Side-chain edits in a nanobody designed against an esterase from Candidatus Peregrinibacteria

Target esterase sequence: MPTVFVFHGVGGHSKENWFPWLKDALGQEGYDVVVPDFPNPNHPVLSEWSDCFRQYDTLIDEHTVFVGHSLGGAFALRLLERMPRPIHACFLVASVCGVMGNQFDPEMKTFTEHPFDWETIRKKVKHISVVHSDNDPYIKLSQAEALAKNLGTTVTLVRGGGHLSASAGYTEFPLLLEQITATA

Starting nanobody, numbered sequentially along the chain: QVQLQESGGGLEQAGDSLRLSCAASGLISSIKMAGWFRQAPGKEREFVAYIFLSGSKTYYTNSVKGRFTISRDNAKNTVYLQMNSLKPEDTAVYYCARTDYYVKGKKPDDYDYWGQGTQVTVSS

Here is the predicted structure of the unmutated complex.
């Protein structure tokens, strides 16, 4: 069964939101799930997160799945730009994909300061999904629609999901589980 | 513009089984999720089960897990609730619900379309 990596956002950790729930639920489906605790999460630096992620290089293959929440989505995109071979799937959940126009932009600078190479990203993943809510307080739906367009897909729209985080009541995420297992 | 019709309710004894049906008509092509709710006398409408109509994953309130099964037949635009091992506390009006959106699915306000309800009564 493939390895699923779940990437947290700014100020995050492996035990927040729906991450433990998804790890358990996918584990029951036979997936191996890794949820890294990235360094200095309140002041994230792309190079530090990338260095941390290298410890998992031998686990990555054509069956690998990335799941990125918020800034973790931008990190997933940066990894895909540099992948030597394609992975199976990437799920971008309430994802950062550039300057968002909010108070967190300075903290996300190293992840977003250069344009994303969308053509390269599309070639590095077989299945890509953008999951976003209609009322995200930080990342406008129009930004998620632009992300999906650049990736050659459409948004899986959640009504009333906020940032798809624990503060919006997302400590479980059955839709995401359904979508990940549907790509198997 | 979506109309829902429940059927299959009735009077049962504890331990019996019953299958509820919910047929949908109208502009149904955009519907993402279907659910069942119930309302006992003097209580608020409570979540029973839901299903994603594009897949097969199902979710249940704890008191019905292992006894109730939600299922769908997309060709008939029908969603079912198979209710096994009925208990007197299952006595309620059962409502089917649908929505055009992906939602958390456990609150009545998550759903856009509702049936009129069907009575299930379970005697001890």
């Amino acid at each position: 069964m493939p390895t699923v990596f779940v990437f947290h956002g700014v100020g995050g950790h492996s035990k927040e939101n729906w991450f433990p729930w998804l790890k358990d639920a996918l584990g029951q489906e036979g997936y191996d799930v890794v949820v890294p605790d990235f360094p200095n999460p309140n002041h994230p630096v792309l190079s530090e997160w990338s260095d941390c992620f290298r410890q998992y290089d031998t686990l990555i293959d054509e069956h690998t799945v990335f799941v990125g929440h918020s800034l973790g989505g931008a990190f997933a995109l940066r990894l895909l730009e540099r992948m030597p071979r394609p992975i199976h799937a990437c799920f971008l959940v309430a994802s950062v994909c550039g300057v968002m126009g909010n108070q967190f932009d300075p903290e996300m600078k190293t992840f977003t300061e250069h344009p994303f190479d969308w053509e390269t990203i599309r070639k590095k993943v077989k299945h890509i999904s953008v999951v976003h809510s209609d009322n995200d307080p930080y990342i406008k739906l129009s930004q998620a629609e632009a992300l999906a367009k650049n990736l050659g897909t459409t948004v899986t729209l959640v009504r009333g999901g906020g940032h798809l985080s624990a503060s919006a009541g997302y400590t479980e995420f059955p839709l995401l589980l359904e979508q990940i297992t549907a790509t198997a | 513009q979506v109309q829902l019709q429940e059927s299959g309710g009735g009077l049962e004894q504890a331990g019996d089984s019953l299958r509820l049906s919910c047929a949908a008509s109208g502009l149904i092509s955009s519907i993402k999720m279907a659910g069942w709710f119930r309302q006992a006398p003097g209580k608020e409408r409570e979540f029973v089960a839901y299903i994603f109509l594009s897949g097969s994953k199902t979710y249940y309130t704890n008191s019905v897990k292992g006894r109730f099964t939600i299922s769908r037949d997309n060709a008939k635009n029908t969603v079912y609730l198979q209710m096994n091992s009925l208990k007197p506390e299952d006595t309620a009006v059962y409502y089917c619900a649908r929505t055009d959106y992906y939602v958390k699915g456990k609150k009545p306000d998550d759903y856009d379309y509702w049936g009129q309800g069907t009575q299930v009564t379970v005697s001890s």

All structures and binding effects described here come from computation rather than measurement.

Trial 1. After Lys57Thr, the binder is predicted to bind more tightly. In CDR2, Lys57 forms a salt bridge with target Glu29 and lies along Leu177, Glu178 and Thr181. Threonine gives up that reach, but keeps the backbone hydrogen bond to Glu178 and adds one from its hydroxyl, while the backbone of binder Ser56 also engages this glutamate. A short hydrogen-bond donor appears to suit the site better than a long, flexible cation. The variant becomes the template, the best design so far and the basis for further edits.

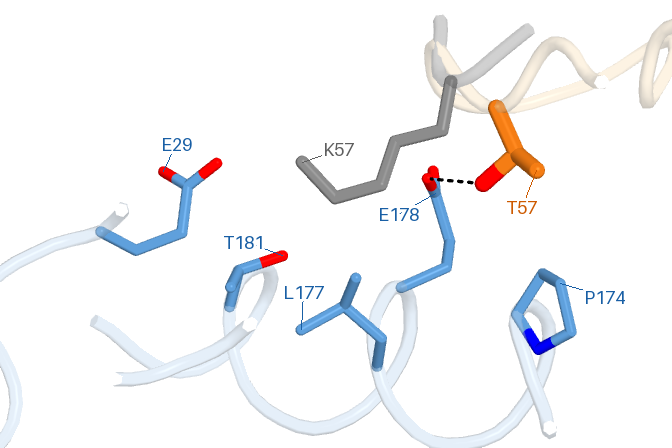
Lys57Thr near target Glu29, Pro174, Leu177, Glu178 and Thr181, with the old side chain gray, the new one orange and target residues blue. Here and below, any dashes link polar atoms that lie close in one sampled model; the text goes by what most predictions agree on, which may be fewer bonds.

Trial 2. Introduced into the template, Tyr101Gln + Tyr102Val is a large predicted setback. In CDR3, Tyr101 rests against target Arg159, while Tyr102 touches Leu175 and makes a backbone-to-backbone hydrogen bond with Arg159. The variant cannot be placed reliably on the target, so its contacts are unknown and neither edit can yet be singled out. Both tyrosines stay.

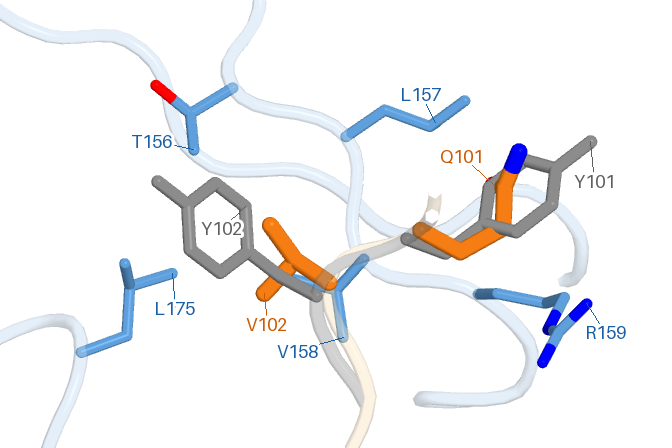
Tyr101Gln + Tyr102Val with target Thr156, Leu157, Val158, Arg159 and Leu175.

Trial 3. For Thr99Asp + Asp112Tyr, the computed verdict is strongly destabilizing for binding. Both CDR3 positions address target Arg159, Thr99 through a hydrogen bond and Asp112 through a salt bridge. In the variant, Asp99 takes over the salt bridge and Tyr112 has no lasting contact with the target. The placement of the negative charge may matter as much as its presence, although the two edits are not separated. Neither is retained.

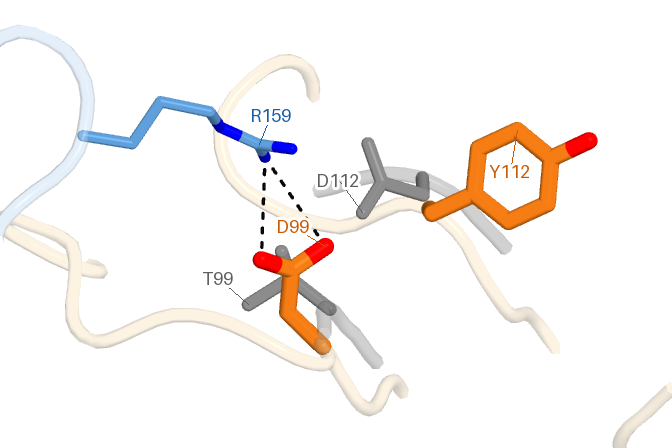
Thr99Asp + Asp112Tyr with target Arg159.

Trial 4. After Tyr101Ala, the binder is expected to bind much as before. Alanine still touches target Arg159 with only a methyl group, which suggests that the aromatic ring contributes little here. The template keeps Tyr101.

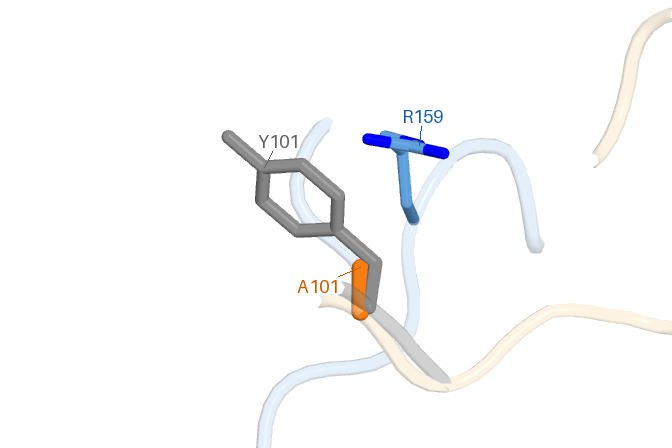
Tyr101Ala with target Arg159.

Trial 5. Phe52Leu + Tyr59Phe, both in CDR2, is a predicted improvement for binding. Leu52 keeps the contacts of Phe52 with target Leu175 and Glu178 but leaves Pro174. Phe59 lacks the hydroxyl that bonded to target Glu172, yet stays against that residue and also meets Pro174. Elsewhere in the binder, Tyr50 reaches Pro174, and Ser54 and the Gly55 backbone gain hydrogen bonds to Glu178. The slightly smaller hydrophobic side chains may let the loop settle more closely on the target helix. The pair shares the credit, and both edits enter the template.

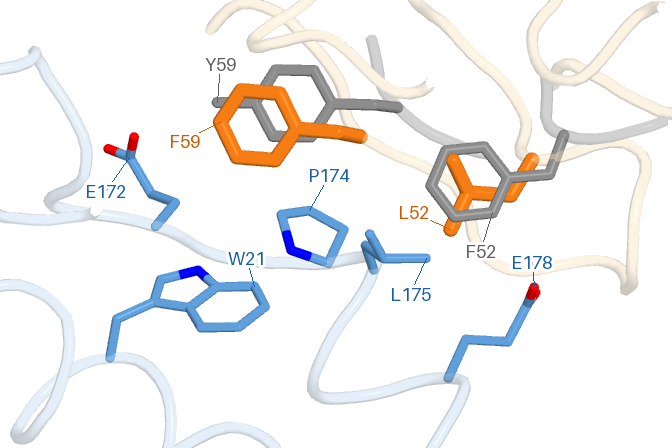
Phe52Leu + Tyr59Phe with target Trp21, Glu172, Pro174, Leu175 and Glu178.

Trial 6. The variant Leu52Lys + Ser56Lys is computed to be strongly destabilizing for binding. In the template, Leu52 sits against target Leu175 and Glu178, and the Ser56 backbone bonds to Glu178. The variant yields no trustworthy binding arrangement. Although lysines might seem to complement the glutamate, they could place charge against Leu175 or crowd the loop. Both edits are dropped.

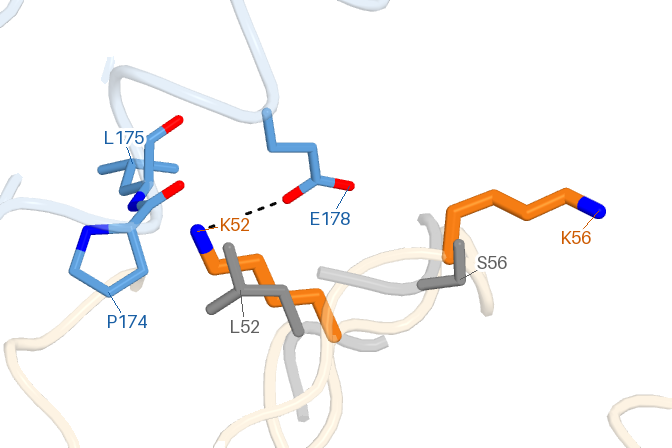
Leu52Lys + Ser56Lys with target Pro174, Leu175 and Glu178.

Trial 7. After Tyr101Arg, the binder is predicted to bind more loosely. Arginine touches target Arg159 as tyrosine does, but brings two positive charges close together, and binder Thr99 loses its hydrogen bond to Arg159. Since alanine is tolerated here, repulsion is a likelier cause than removal of the ring. The template is unchanged.

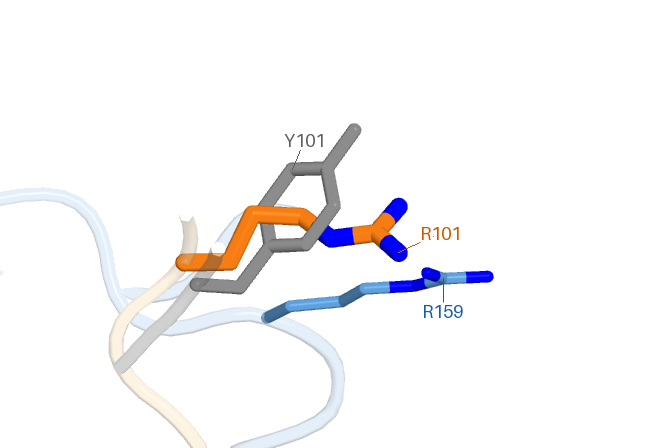
Tyr101Arg with target Arg159.

Trial 8. Introduced into the template, Tyr102Pro is a severe predicted setback. Tyr102 here lies across target Thr156, Val158 and Leu175 while pairing its backbone with Arg159. With proline, no dependable complex emerges. Proline has no amide hydrogen and restricts the main chain, either of which could disrupt that pairing. The edit is discarded.

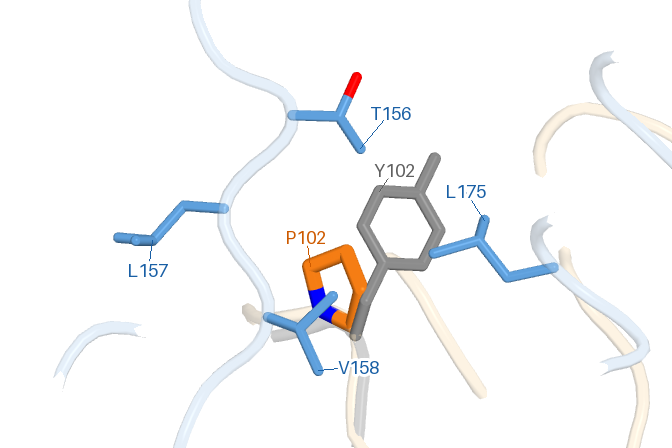
Tyr102Pro with target Thr156, Leu157, Val158 and Leu175.

Trial 9. For Thr99Val, the computed verdict is neutral. Valine resembles threonine in shape but lacks its hydroxyl, so the hydrogen bond to target Arg159 gives way to a marginal contact. That bond therefore seems dispensable, and its loss is unlikely to explain the result of Tyr101Arg. The template retains Thr99.

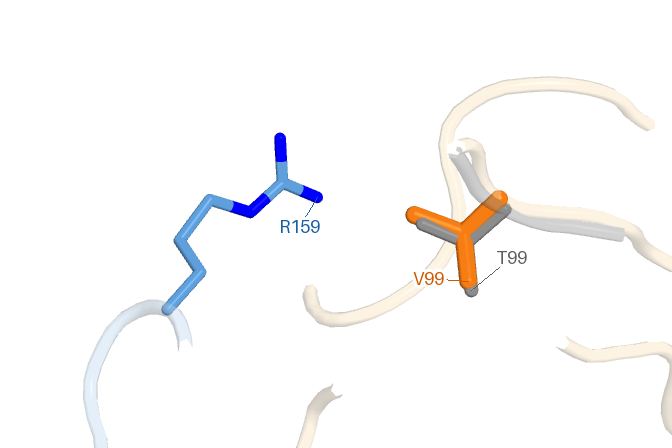
Thr99Val with target Arg159.

Trial 10. After Tyr102Val alone, the binder is expected to bind far more loosely. The contacts of Tyr102 with target Thr156, Val158, Leu175 and Arg159 give way to a complex too uncertain to interpret. A short side chain branched beside the backbone may fit this site poorly. This edit could by itself account for the outcome of trial 2, and it is not kept.

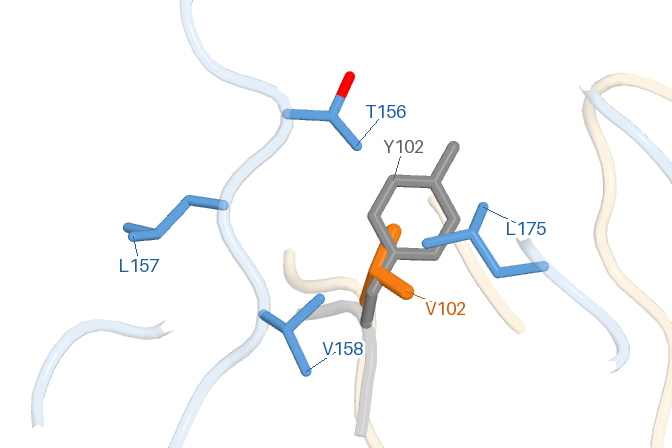
Tyr102Val with target Thr156, Leu157, Val158 and Leu175.

Trial 11. Tyr101Gly + Lys104Val, both in CDR3, is predicted to be a neutral change. Gly101 only grazes target Arg159. Val104 keeps the contacts of lysine with target Gly169 and Tyr170, including the backbone hydrogen bond to Tyr170. It cannot make the side-chain bond to the Gly169 backbone, but binder Lys106 now supplies one. Neither original side chain appears essential, though the template keeps both.

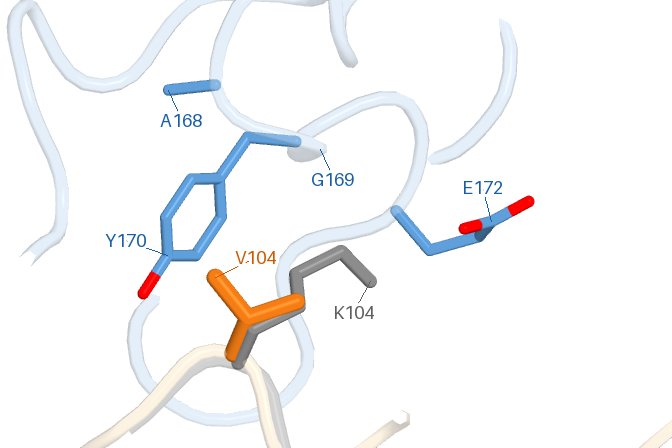
Lys104Val with target Ala168, Gly169, Tyr170 and Glu172.

Trial 12. The computed effect of Tyr102Asp is strongly destabilizing for binding. Aspartate preserves the backbone pairing with target Arg159 and the contact with Leu175, but no longer reaches Thr156 or Val158. The pairing alone is thus apparently insufficient, and a carboxylate is probably costly to shield from water beside this largely nonpolar surface. Tyr102 stays.

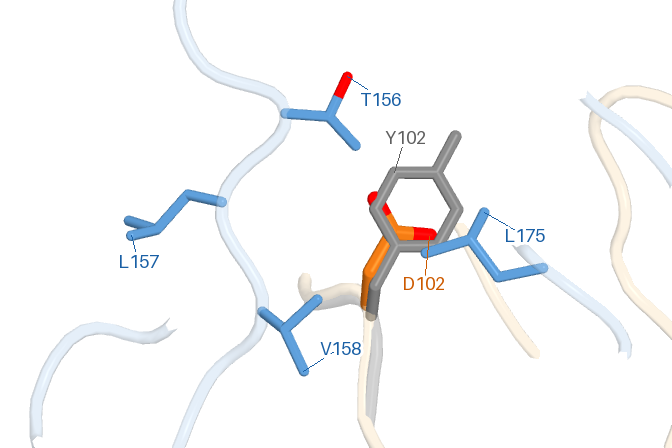
Tyr102Asp with target Thr156, Leu157, Val158 and Leu175.

Trial 13. After Ser56Gly, the binder is predicted to bind more tightly. Both residues hydrogen-bond to target Glu178 through the backbone, so the contacts do not explain the gain. Glycine permits main-chain angles that are unfavorable for serine and may ease the bend of CDR2 around the glutamate. The edit joins the template.

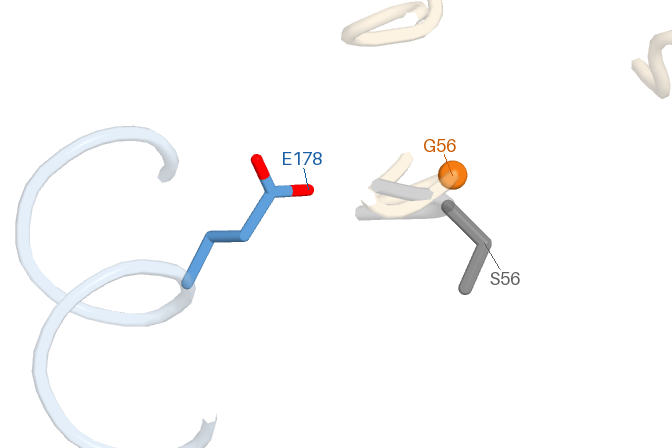
Ser56Gly with target Glu178.

Trial 14. Introduced together, Phe59Trp + Tyr102Phe is a predicted setback. Trp59 keeps the contacts with target Glu172 and Pro174 and extends to Trp21, and binder Lys104 bonds to the target's Gly169 backbone, but binder Tyr50 loses Pro174. Phe102 reproduces the contacts of tyrosine. The larger ring at 59 may displace Tyr50, although the missing hydroxyl at 102 cannot be excluded as a cause. Neither edit is adopted.

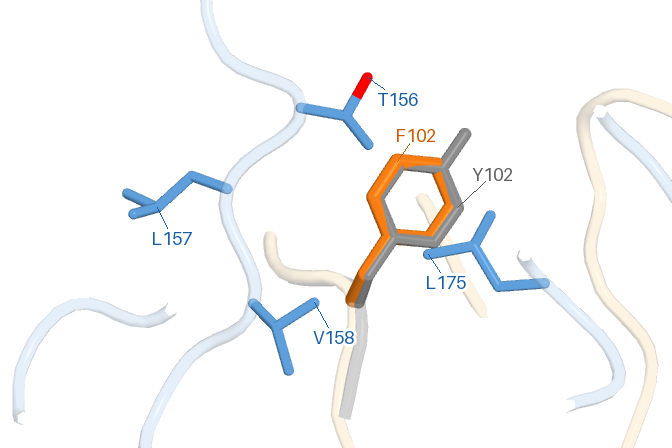
Tyr102Phe with target Thr156, Leu157, Val158 and Leu175.

Trial 15. For Tyr102Asn, the computed verdict is neutral. Asparagine loses target Thr156 but retains Val158, Leu175 and the backbone pairing with Arg159, and it adds a hydrogen bond to the backbone of Leu157. An aromatic ring is therefore not obligatory. Unlike the similarly sized aspartate, asparagine is uncharged and can donate a hydrogen bond to the target strand, which plausibly offsets its smaller surface. The template keeps tyrosine.

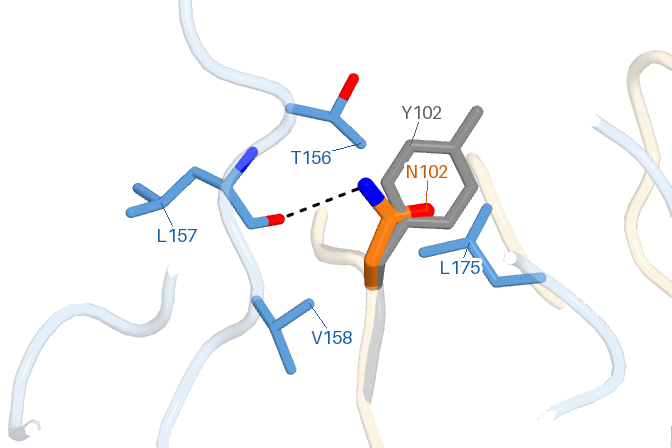
Tyr102Asn with target Thr156, Leu157, Val158 and Leu175.

Trial 16. After Asp110Leu, the binder is expected to bind more loosely. This CDR3 position keeps its backbone hydrogen bond to target Arg159, but binder Val103 loses contact with that arginine. The effect seems indirect: aspartate may help to shape the loop or supply favorable negative charge near Arg159. Asp110 remains.

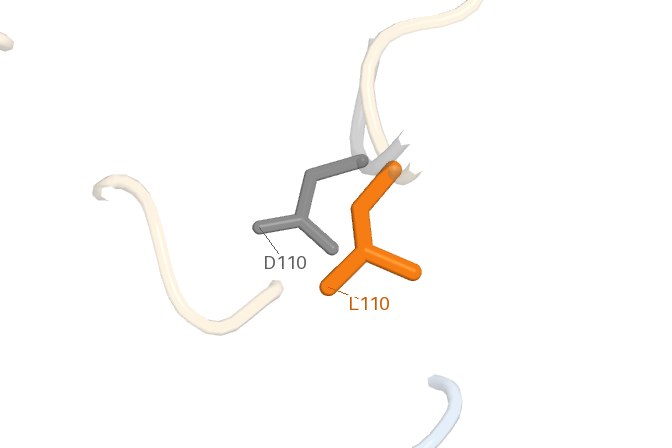
Close-up of Asp110Leu, with no target residue near enough to be drawn.

Trial 17. Tyr101Trp + Tyr102Leu is a predicted setback for binding. Trp101 rests against target Arg159 as tyrosine does. Leu102 holds the backbone pairing and the contact with Leu175 but loses Thr156 and Val158, without the extra hydrogen bond that asparagine offers. Position 102 is the likelier cause, though tryptophan at 101 is not tested alone. The template is unchanged.

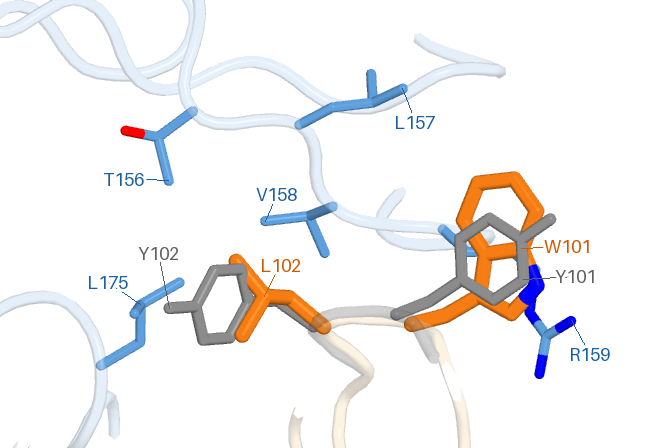
Tyr101Trp + Tyr102Leu with target Thr156, Leu157, Val158, Arg159 and Leu175.

The best design overall is the template from trial 13, carrying Phe52Leu + Ser56Gly + Lys57Thr + Tyr59Phe. It is predicted to bind far better than the starting nanobody, and its interface is modelled with confidence.

Final sequence: QVQLQESGGGLEQAGDSLRLSCAASGLISSIKMAGWFRQAPGKEREFVAYILLSGGTTFYTNSVKGRFTISRDNAKNTVYLQMNSLKPEDTAVYYCARTDYYVKGKKPDDYDYWGQGTQVTVSS

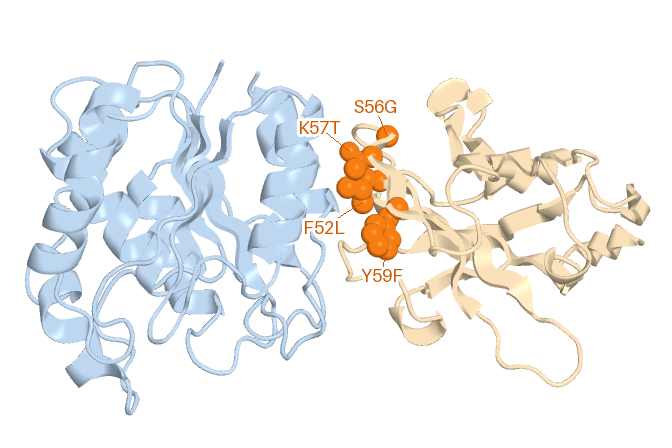
The whole final complex, with the target pale blue, the binder pale orange and the side chains that differ from the start as orange spheres.

The predictions favor a binder that holds two neighboring parts of this target. On the helix bearing Pro174, Leu175 and Glu178, where all the retained edits act, they favor a compact CDR2. Binder Ser54, Gly55, Gly56 and Thr57 surround the glutamate with hydroxyl and backbone hydrogen bonds, while Tyr50, Leu52 and Phe59 cover the adjacent nonpolar surface. Lysine at 57, paired lysines at 52 and 56, and possibly tryptophan at 59 are disfavored.

Along target Thr156 to Arg159, the predictions favor keeping the original CDR3. Binder position 102 is the most sensitive of those tested and appears to need both backbone pairing with Arg159 and a side chain that engages the strand, as tyrosine or asparagine does. Proline, valine, aspartate and probably leucine are best avoided there. Around target Arg159, the models favor keeping binder Asp110 and probably Asp112, and avoiding a positive charge at 101. Binder Lys106 forms a salt bridge with target Glu172, though its value is untested. Binder positions 99, 101 and 104 are more permissive, accepting small uncharged residues with little change in predicted binding.